# Side-chain replacements in a nanobody against a MarR family regulator

The target is a MarR family EPS-associated transcriptional regulator from an Omnitrophica bacterium.

Target sequence: MIEQAPREEILHIIRHLEDDPAATQRVLSNRLDISLGKTNYLLKELVKKGFIKVQSFSHNSGKLQKVNYLLTKEGFEERLRLTGYFLKAKEEEYNKMKKDWELLTNSPTQYSSSEVEKKPRRLLRLS

Starting nanobody binder, numbered sequentially along the chain: QVQLVESGGGLVQAEGSLRLSCLVSGDISYFLSMGWYRQAPGKQREFVARIRYDGSTSYADSVRGRFTISKDNSKKTLYLQMGSLQPEDTAVYYCRLVSGEIYWGQGTQVTVSS

Structure prediction before any mutation:
């Protein structure tokens, strides 16, 4: 239960609703490449948490019901928090991978016998 | 209470340029996006350009490379710089703001003569 909500998909739904509040669940499902059932679930969770509100209205004839999924102020704040969270997480992942790659590409260099006193070599591969 | 007032429309010859303005009045504590839509006679209103709160932009394919959306926060004004205008760009242009509600301006007419 606790670990299974895909928080990044929440960010993606919110981002699409920013551009197109009138997007249908089918349109969202297709754009995000997730099932219609999962789309419905995530939208219901966003409404329950107060991050979006559902605004319905009818056309002139009264025969068509249209729905807007409007991001609330709380939803916009959550959008900002999620963006910051994933930015930091991806930056840390990138930095770890970059450091690993730099160490791997410098691994063929001769092992330094003076590790205790060694100043870091320049990270440039040419040295 | 948010109001949007477009200006800058008018008659221009093909290949000409025009800049639309959209003045935002009222208190907005946050916004998600601002944009321009247009409606030609007998056609549905269509998306033209959008600028999001983070400054990123999107354009309809039909205006890509010819139109530039921008905003000036100090003047509370959204702009659409339209270049290389063609008769097919003739329409009423509407400003839209999304901030928990959807706000529309009343529109400004752009007419491009050949």
């Amino acid at each position: 239960m606790i670990e299974q909500a895909p928080r990044e998909e929440i960010l993606h739904i919110i981002r699409h609703l920013e551009d197109d509040p009138a997007a249908t669940q089918r349109v969202l499902s297709n754009r995000l490449d997730i099932s219609l059932g999962k789309t419905n679930y995530l939208l219901k969770e966003l409404v329950k948490k107060g991050f979006i509100k559902v605004q319905s209205f009818s056309h002139n004839s009264g025969k068509l019901q249209k729905v807007n999924y409007l991001l609330t102020k709380e939803g916009f704040e959550e959008r900002l928090r999620l963006t910051g969270y994933f930015l930091k997480a991806k930056e840390e992942e990138y930095n770890k991978m970059k450091k690993d790659w730099e160490l791997l590409t410098n691994s063929p260099t001769q092992y330094s016998s003076s590790e205790v006193e060694k100043k870091p070599r320049r990270l440039l591969r040419l040295s | 209470q948010v109001q949007l007032v477009e200006s800058g429309g008018g008659l221009v010859q093909a290949e000409g340029s025009l800049r639309l303005s959209c003045l935002v009045s009222g208190d907005i504590s946050y916004f998600l996006s601002m944009g321009w839509y247009r409606q030609a006679p007998g056609k549905q209103r269509e998306f033209v350009a959008r600028i999001r709160y983070d400054g990123s932009t999107s354009y309809a394919d039909s205006v890509r490379g010819r139109f530039t959306i921008s905003k000036d926060n100090s003047k509370k004004t959204l702009y659409l710089q339209m270049g290389s205008l063609q008769p097919e760009d003739t329409a009423v242009y509407y400003c839209r703001l999304v901030s928990g509600e959807i706000y529309w301006g009343q529109g400004t007419q752009v007419t491009v003569s050949s």

All structures and outcomes here are computed rather than measured, so real binding may differ.

## Round 1: Y30E/S33Y

Binder CDR1 residues Y30 and S33 become glutamate and tyrosine. Neither has a definite partner, since the starting design cannot be placed reliably on the target. In your opinion, does Y30E/S33Y push predicted affinity up or down?

Down. The variant cannot be placed either, so no contacts explain the result. The starting design remains the running best.

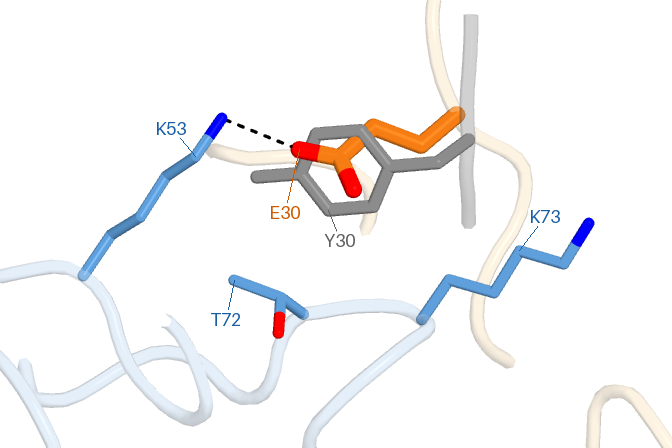
Y30E, with the old binder laid onto the new pose, shows the old side chain in gray, the new one in orange and target K53, T72 and K73 in blue. The close-ups each come from a single predicted structure, whose polar contacts are dashed; a bond that most other predictions lack is treated as absent in the text.

## Round 2: D54Y

In the binder's CDR2, D54, also without a definite partner, becomes tyrosine. Does the D54Y variant show enhanced predicted affinity over the running best?

Yes, enhanced, and D54Y is carried forward. The binder now settles into a pose, with Y54 just grazing target R79. Removing a negative charge near the target's acidic E18 and D19 may help, as may adding a ring.

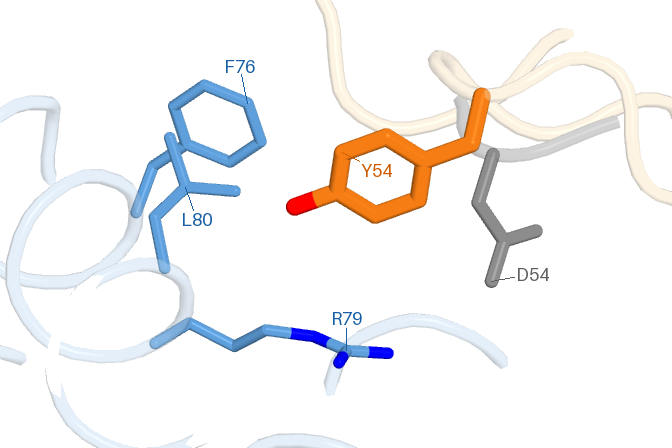
D54Y beside target F76, R79 and L80.

## Round 3: Y30S/G100I

Binder Y30, which hydrogen-bonds to the backbone of target L71 and K73 and rests against T72 and K73, becomes serine. Binder G100 in CDR3, whose backbone hydrogen-bonds to target K53, becomes isoleucine. How does Y30S/G100I change predicted affinity?

It probably lowers it sharply, and the pair is dropped. No reliable pose remains. The lost ring could be responsible, or the branched side chain at position 100, or both.

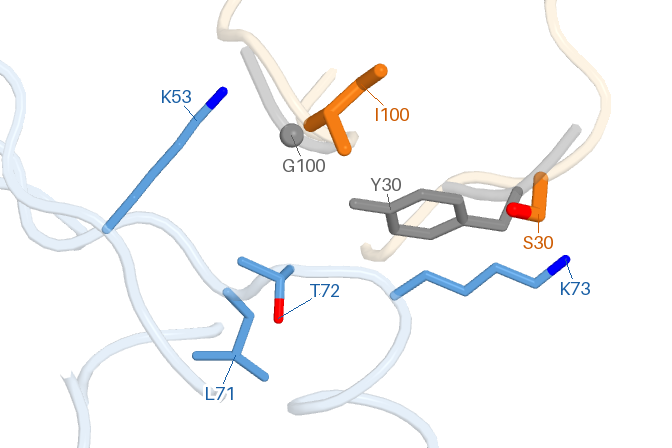
Y30S/G100I laid onto the earlier pose, with target K53, L71, T72 and K73.

## Round 4: Y53N/G100E

Binder Y53 in CDR2, lying against target F76, becomes asparagine, and binder G100, with its backbone bond to target K53, becomes glutamate. Can you tell whether Y53N/G100E makes the modelled binder less sticky?

It is predicted to become stickier, and both replacements join the running best. N53 only brushes F76 and E100 keeps the backbone bond, while binder Y54 gains a hydrogen bond and packing with target E18. Better seating of Y54 may explain the gain, though neither replacement can be credited alone.

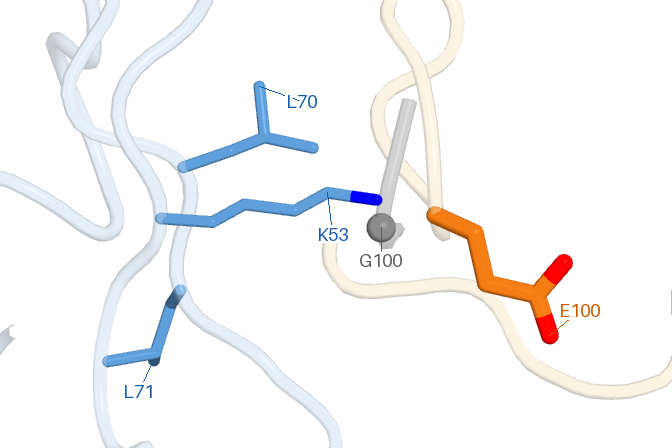
G100E with target K53, L70 and L71.

## Round 5: Y54F

Binder Y54 now hydrogen-bonds to target E18 and R79 and packs against E18 and F76. Phenylalanine keeps its ring without the hydroxyl. Would you say Y54F pushes computed affinity up or down?

Down, so Y54 stays. F54 leans on R79 but makes neither hydrogen bond, and binder I102 loses its packing with target N68. Binder N53 gains packing on target F76, and binder E100 reaches target T72 and the K73 backbone, but these contacts apparently cannot make up for the hydroxyl.

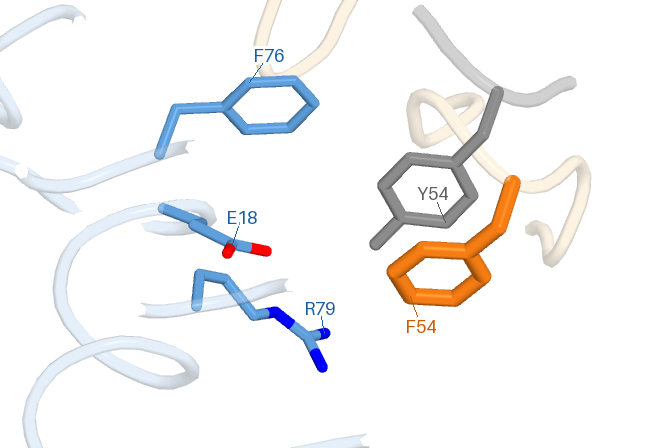
Y54F among target E18, F76 and R79.

## Round 6: Y54M/E100D

Methionine replaces binder Y54, the partner of target E18, F76 and R79, and aspartate shortens binder E100, whose backbone bonds to target K53. Does Y54M/E100D show enhanced modelled affinity over the running best?

No, greatly diminished, and neither is kept. D100 preserves the backbone bond, but M54 finds no lasting contact. This suggests that losing the tyrosine is the main cost, although the pair does not isolate it.

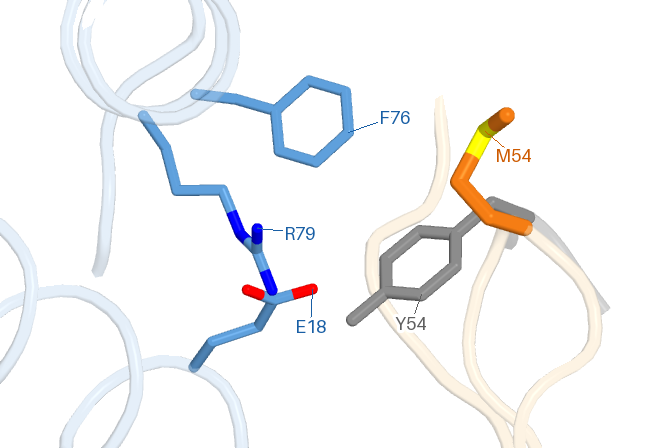
Y54M with target E18, F76 and R79.

## Round 7: Y30N

Binder Y30, which has no steady hold on the target in the running best, becomes asparagine. How does Y30N change expected affinity?

It probably lowers it a great deal, so Y30 stays. The binder no longer has a dependable pose. The contacts do not explain this, but the ring may support the shape of CDR1 or loosely cover the target surface.

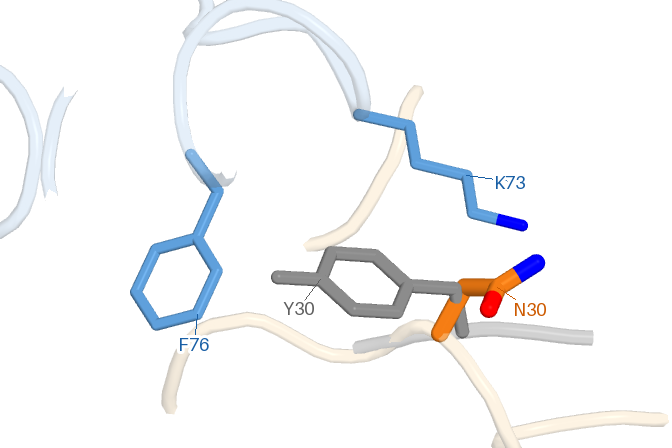
Y30N laid onto the earlier pose near target K73 and F76.

## Round 8: R50K/R52E

Binder R50 and R52 in CDR2 both form salt bridges with target D19, and R50 also presses against it and hydrogen-bonds to its backbone. They become lysine and glutamate. With R50K/R52E, is the binder predicted to become less sticky?

Yes, far less sticky in the prediction, and both arginines are retained. No clear pose emerges. E52 would plausibly repel D19, and lysine offers fewer hydrogen-bonding options than arginine.

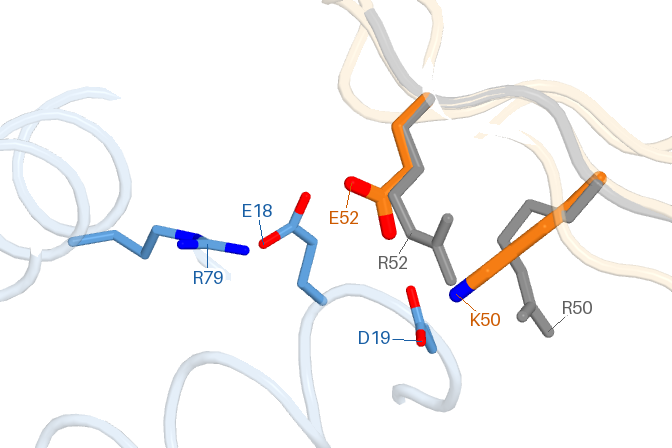
R50K/R52E laid onto the earlier pose, with target E18, D19 and R79.

## Round 9: I102Q

Binder I102 in CDR3, nestled against target P21, N68 and L70, becomes glutamine. What is your view: does I102Q push predicted affinity up or down?

Down, by a large margin, so I102 stays. The variant has no trustworthy placement. Target P21 and L70 offer a greasy surface, which probably suits a hydrocarbon side chain better than a polar amide.

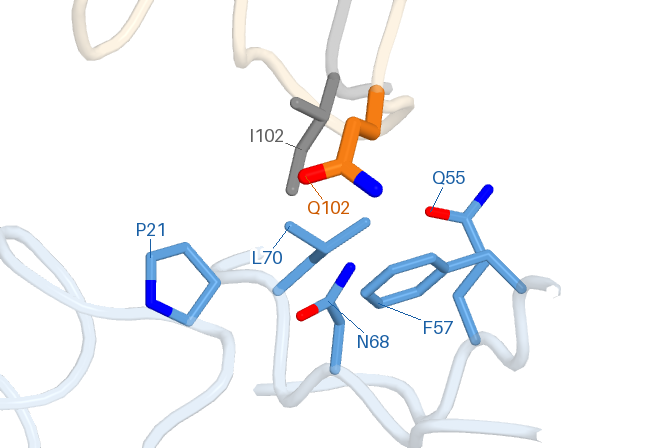
I102Q with target P21, Q55, F57, N68 and L70.

## Round 10: Y30D

Binder Y30, still without a consistent target partner, becomes aspartate. Does the Y30D variant show enhanced computed affinity over the running best?

No, much diminished, and it is set aside. The pose becomes uncertain, again with no specific lost contact to blame. Since neutral asparagine also fares badly, the missing ring seems a likelier cause than the added charge.

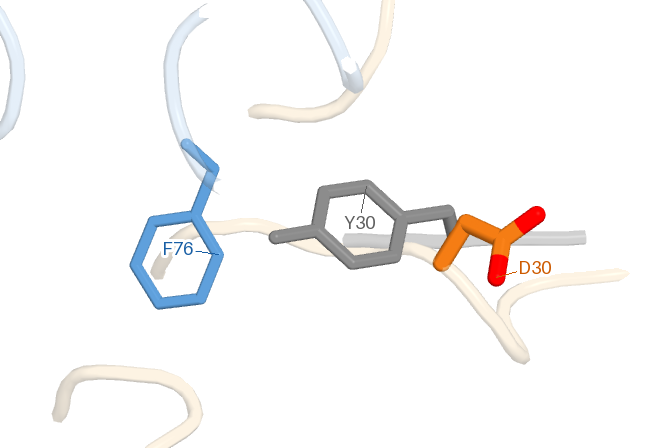
Y30D laid onto the earlier pose beside target F76.

## Round 11: E100F/E101S

In the binder's CDR3, E100 bonds through its backbone to target K53, and E101 skims target Q55 and L70. They become phenylalanine and serine. How does E100F/E101S change modelled affinity?

It probably lowers it steeply, and both glutamates remain. The binder finds no convincing pose. The old contacts explain little, though this round and round 3 both put a bulky hydrophobic residue at position 100, which may fit poorly there.

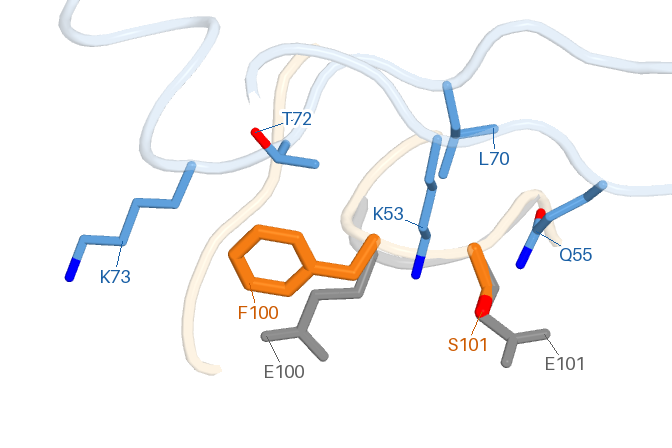
E100F/E101S laid onto the earlier pose, with target K53, Q55, L70, T72 and K73.

## Round 12: S33G/I102T

Binder S33, in faint contact with target E18, becomes glycine, and binder I102, against target P21, N68 and L70, becomes threonine. Can you say whether S33G/I102T is expected to leave the binder less sticky?

Yes, it is expected to be much less sticky, and the pair is discarded. No firm pose survives. A smaller, more polar residue at position 102 may cover the greasy patch poorly, though glycine could also loosen CDR1.

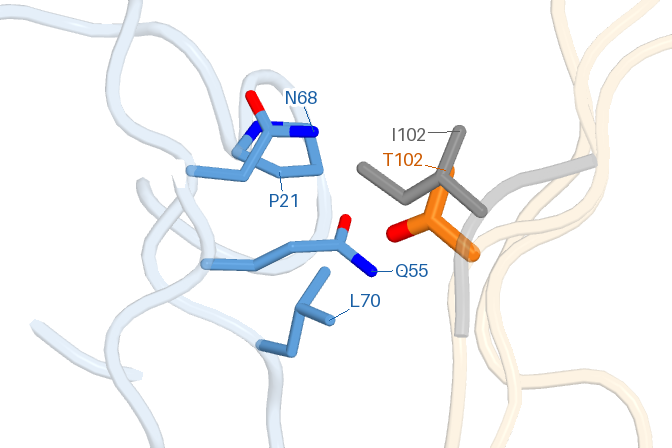
I102T with target P21, Q55, N68 and L70.

## Round 13: Y30F/I102L

Binder Y30, lacking a steady contact, becomes phenylalanine, and binder I102, on target P21, N68 and L70, becomes leucine. Do you think Y30F/I102L pushes predicted affinity up or down?

Up, and both enter the running best. F30 packs against target T72, K73 and F76, while L102 only lightly meets target P21, Q55, N68 and L70. Binder E100 gains packing on T72 and a hydrogen bond to the K73 backbone, though it also nears the like charge of target E74. The ring may sit more snugly without its hydroxyl, but neither replacement is tested alone.

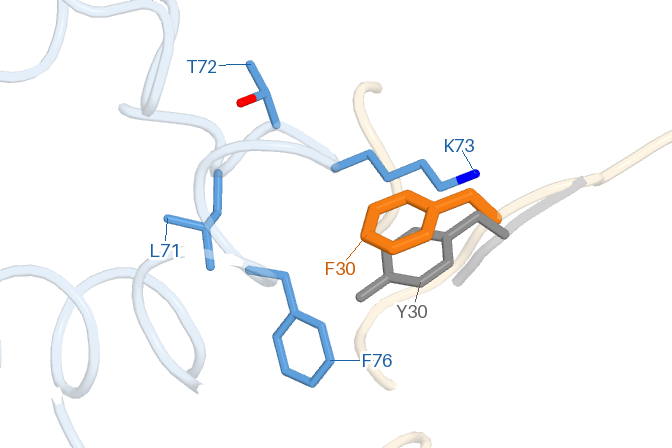
Y30F with target L71, T72, K73 and F76.

## Round 14: F30G/Y54N

Glycine replaces binder F30, which lies on target T72, K73 and F76, and asparagine replaces binder Y54, which engages target E18, F76 and R79. Does F30G/Y54N show enhanced predicted affinity over the running best?

No, severely diminished, so both rings stay. The variant cannot be positioned with confidence, probably because two aromatic contacts around F76 disappear at once.

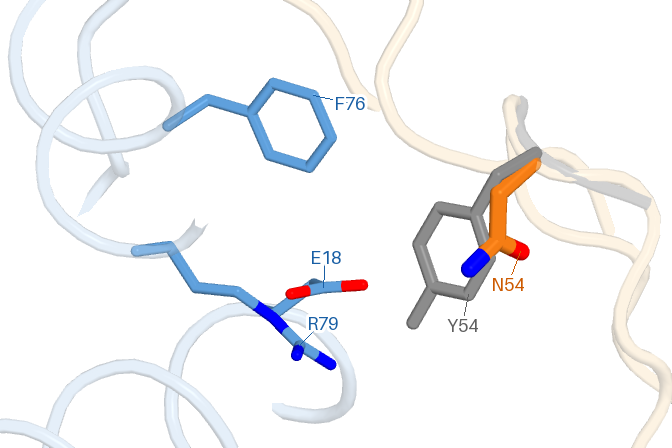
Y54N laid onto the earlier pose, with target E18, F76 and R79.

## Round 15: R50K/Y54N

Binder R50, which grips target D19, becomes lysine, and binder Y54, hydrogen-bonded to target E18 and R79, becomes asparagine. How does R50K/Y54N change computed affinity?

It probably lowers it greatly, and the running best stands. K50 keeps the salt bridge and backbone bond to D19 but not the packing, and binder R96 loses its own bond to that backbone. N54 holds nothing steadily, perhaps being too short. New packing by binder L32 on target E18 and binder L102 on target N68 evidently falls short. Either replacement could contribute to the loss.

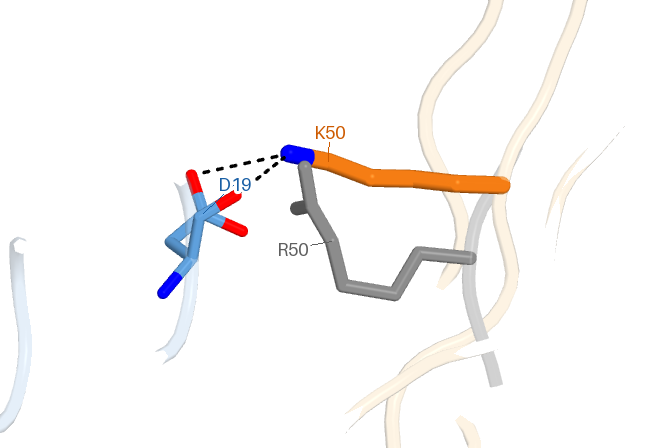
R50K beside target D19.

## Round 16: Y54H

Histidine replaces binder Y54, which bridges target E18 and R79 and rests on F76. With Y54H, does the modelled binder become less sticky?

Yes, it is predicted to be less sticky, and Y54 is kept. H54 makes only glancing contact with E18. Histidine can form hydrogen bonds, but it probably lacks the reach of tyrosine's hydroxyl.

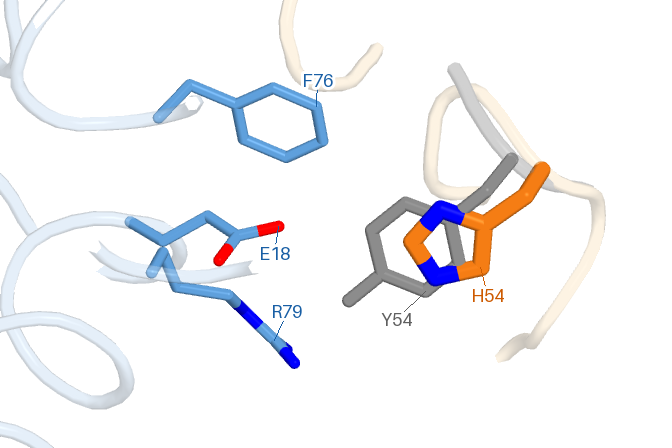
Y54H among target E18, F76 and R79.

## Round 17: R52E

Binder R52, salt-bridged to target D19, becomes glutamate, this time alone. In your judgment, does R52E push expected affinity up or down?

Far down, so R52 remains. The binder is left without a credible pose, so this replacement suffices for a loss like that of round 8. The likely reason is that attraction to D19 turns into repulsion.

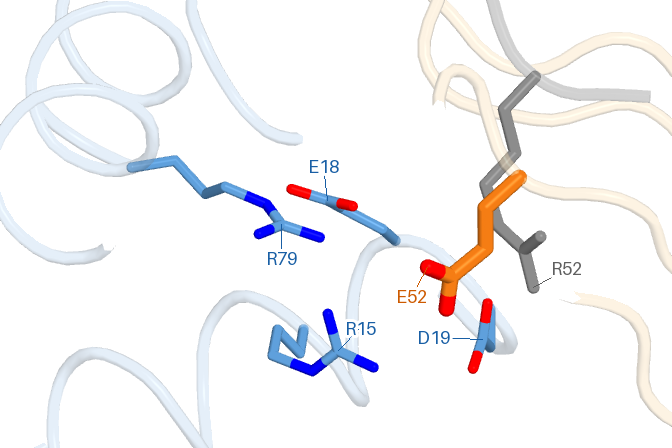
R52E with target R15, E18, D19 and R79.

## Round 18: F30Y/N53G

Binder F30, packed against target T72, K73 and F76, returns to tyrosine, and binder N53, which grazes F76, becomes glycine. Does F30Y/N53G show enhanced modelled affinity over the running best?

No, diminished, and neither is adopted. Y30 hydrogen-bonds to the backbone of target L71 but packs only against K73, and G53 has no stable partner. Binder E100 loses its contacts with target T72 and K73, along with its closeness to E74. The hydroxyl may shift the ring's seating, in keeping with round 13, although glycine could share the blame.

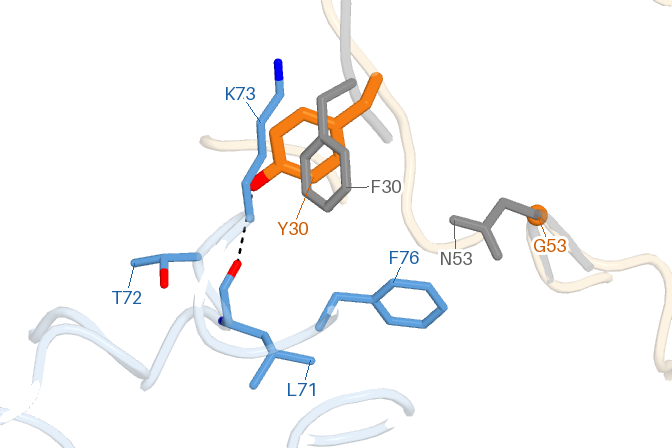
F30Y/N53G with target L71, T72, K73 and F76.

## The overall best: Y30F/Y53N/D54Y/G100E/I102L

The design from round 13 is the overall best. It is predicted to bind far better than the starting design, and its interface is modelled with moderate confidence.

Final sequence: QVQLVESGGGLVQAEGSLRLSCLVSGDISFFLSMGWYRQAPGKQREFVARIRNYGSTSYADSVRGRFTISKDNSKKTLYLQMGSLQPEDTAVYYCRLVSEELYWGQGTQVTVSS

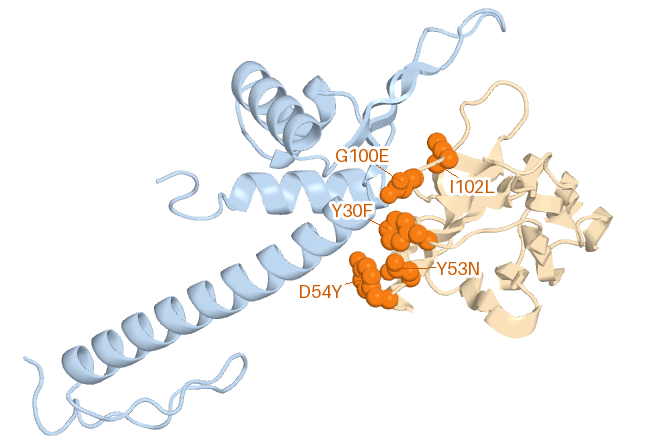
The whole final complex, with the target in pale blue, the binder in pale orange and the side chains that differ from the start as orange spheres.

## What this target wants from a binder

The predictions favor positive charge around target D19. Binder R50 and R52 form salt bridges with it, and R50 and R96 hydrogen-bond to its backbone. They also favor tyrosine at binder position 54, where it packs against target E18 and F76 and hydrogen-bonds to E18 and R79. Neither phenylalanine nor histidine matches it.

Along target L71, T72, K73 and F76, the favored side chains are hydrophobic: binder L32 and a ring at position 30, apparently best as phenylalanine. Binder position 102 suits isoleucine or leucine, facing target P21 and L70. Binder position 100 bonds to target K53 through its backbone, and glutamate there can also reach T72 and K73 despite the nearby E74.

The predictions argue most directly against negative charge at binder position 52, small polar residues at 30 and a polar side chain at 102. Non-aromatic residues at 54, bulky hydrophobic ones at 100 and lysine at 50 also look unfavorable, though that evidence comes mostly from paired replacements and is less certain.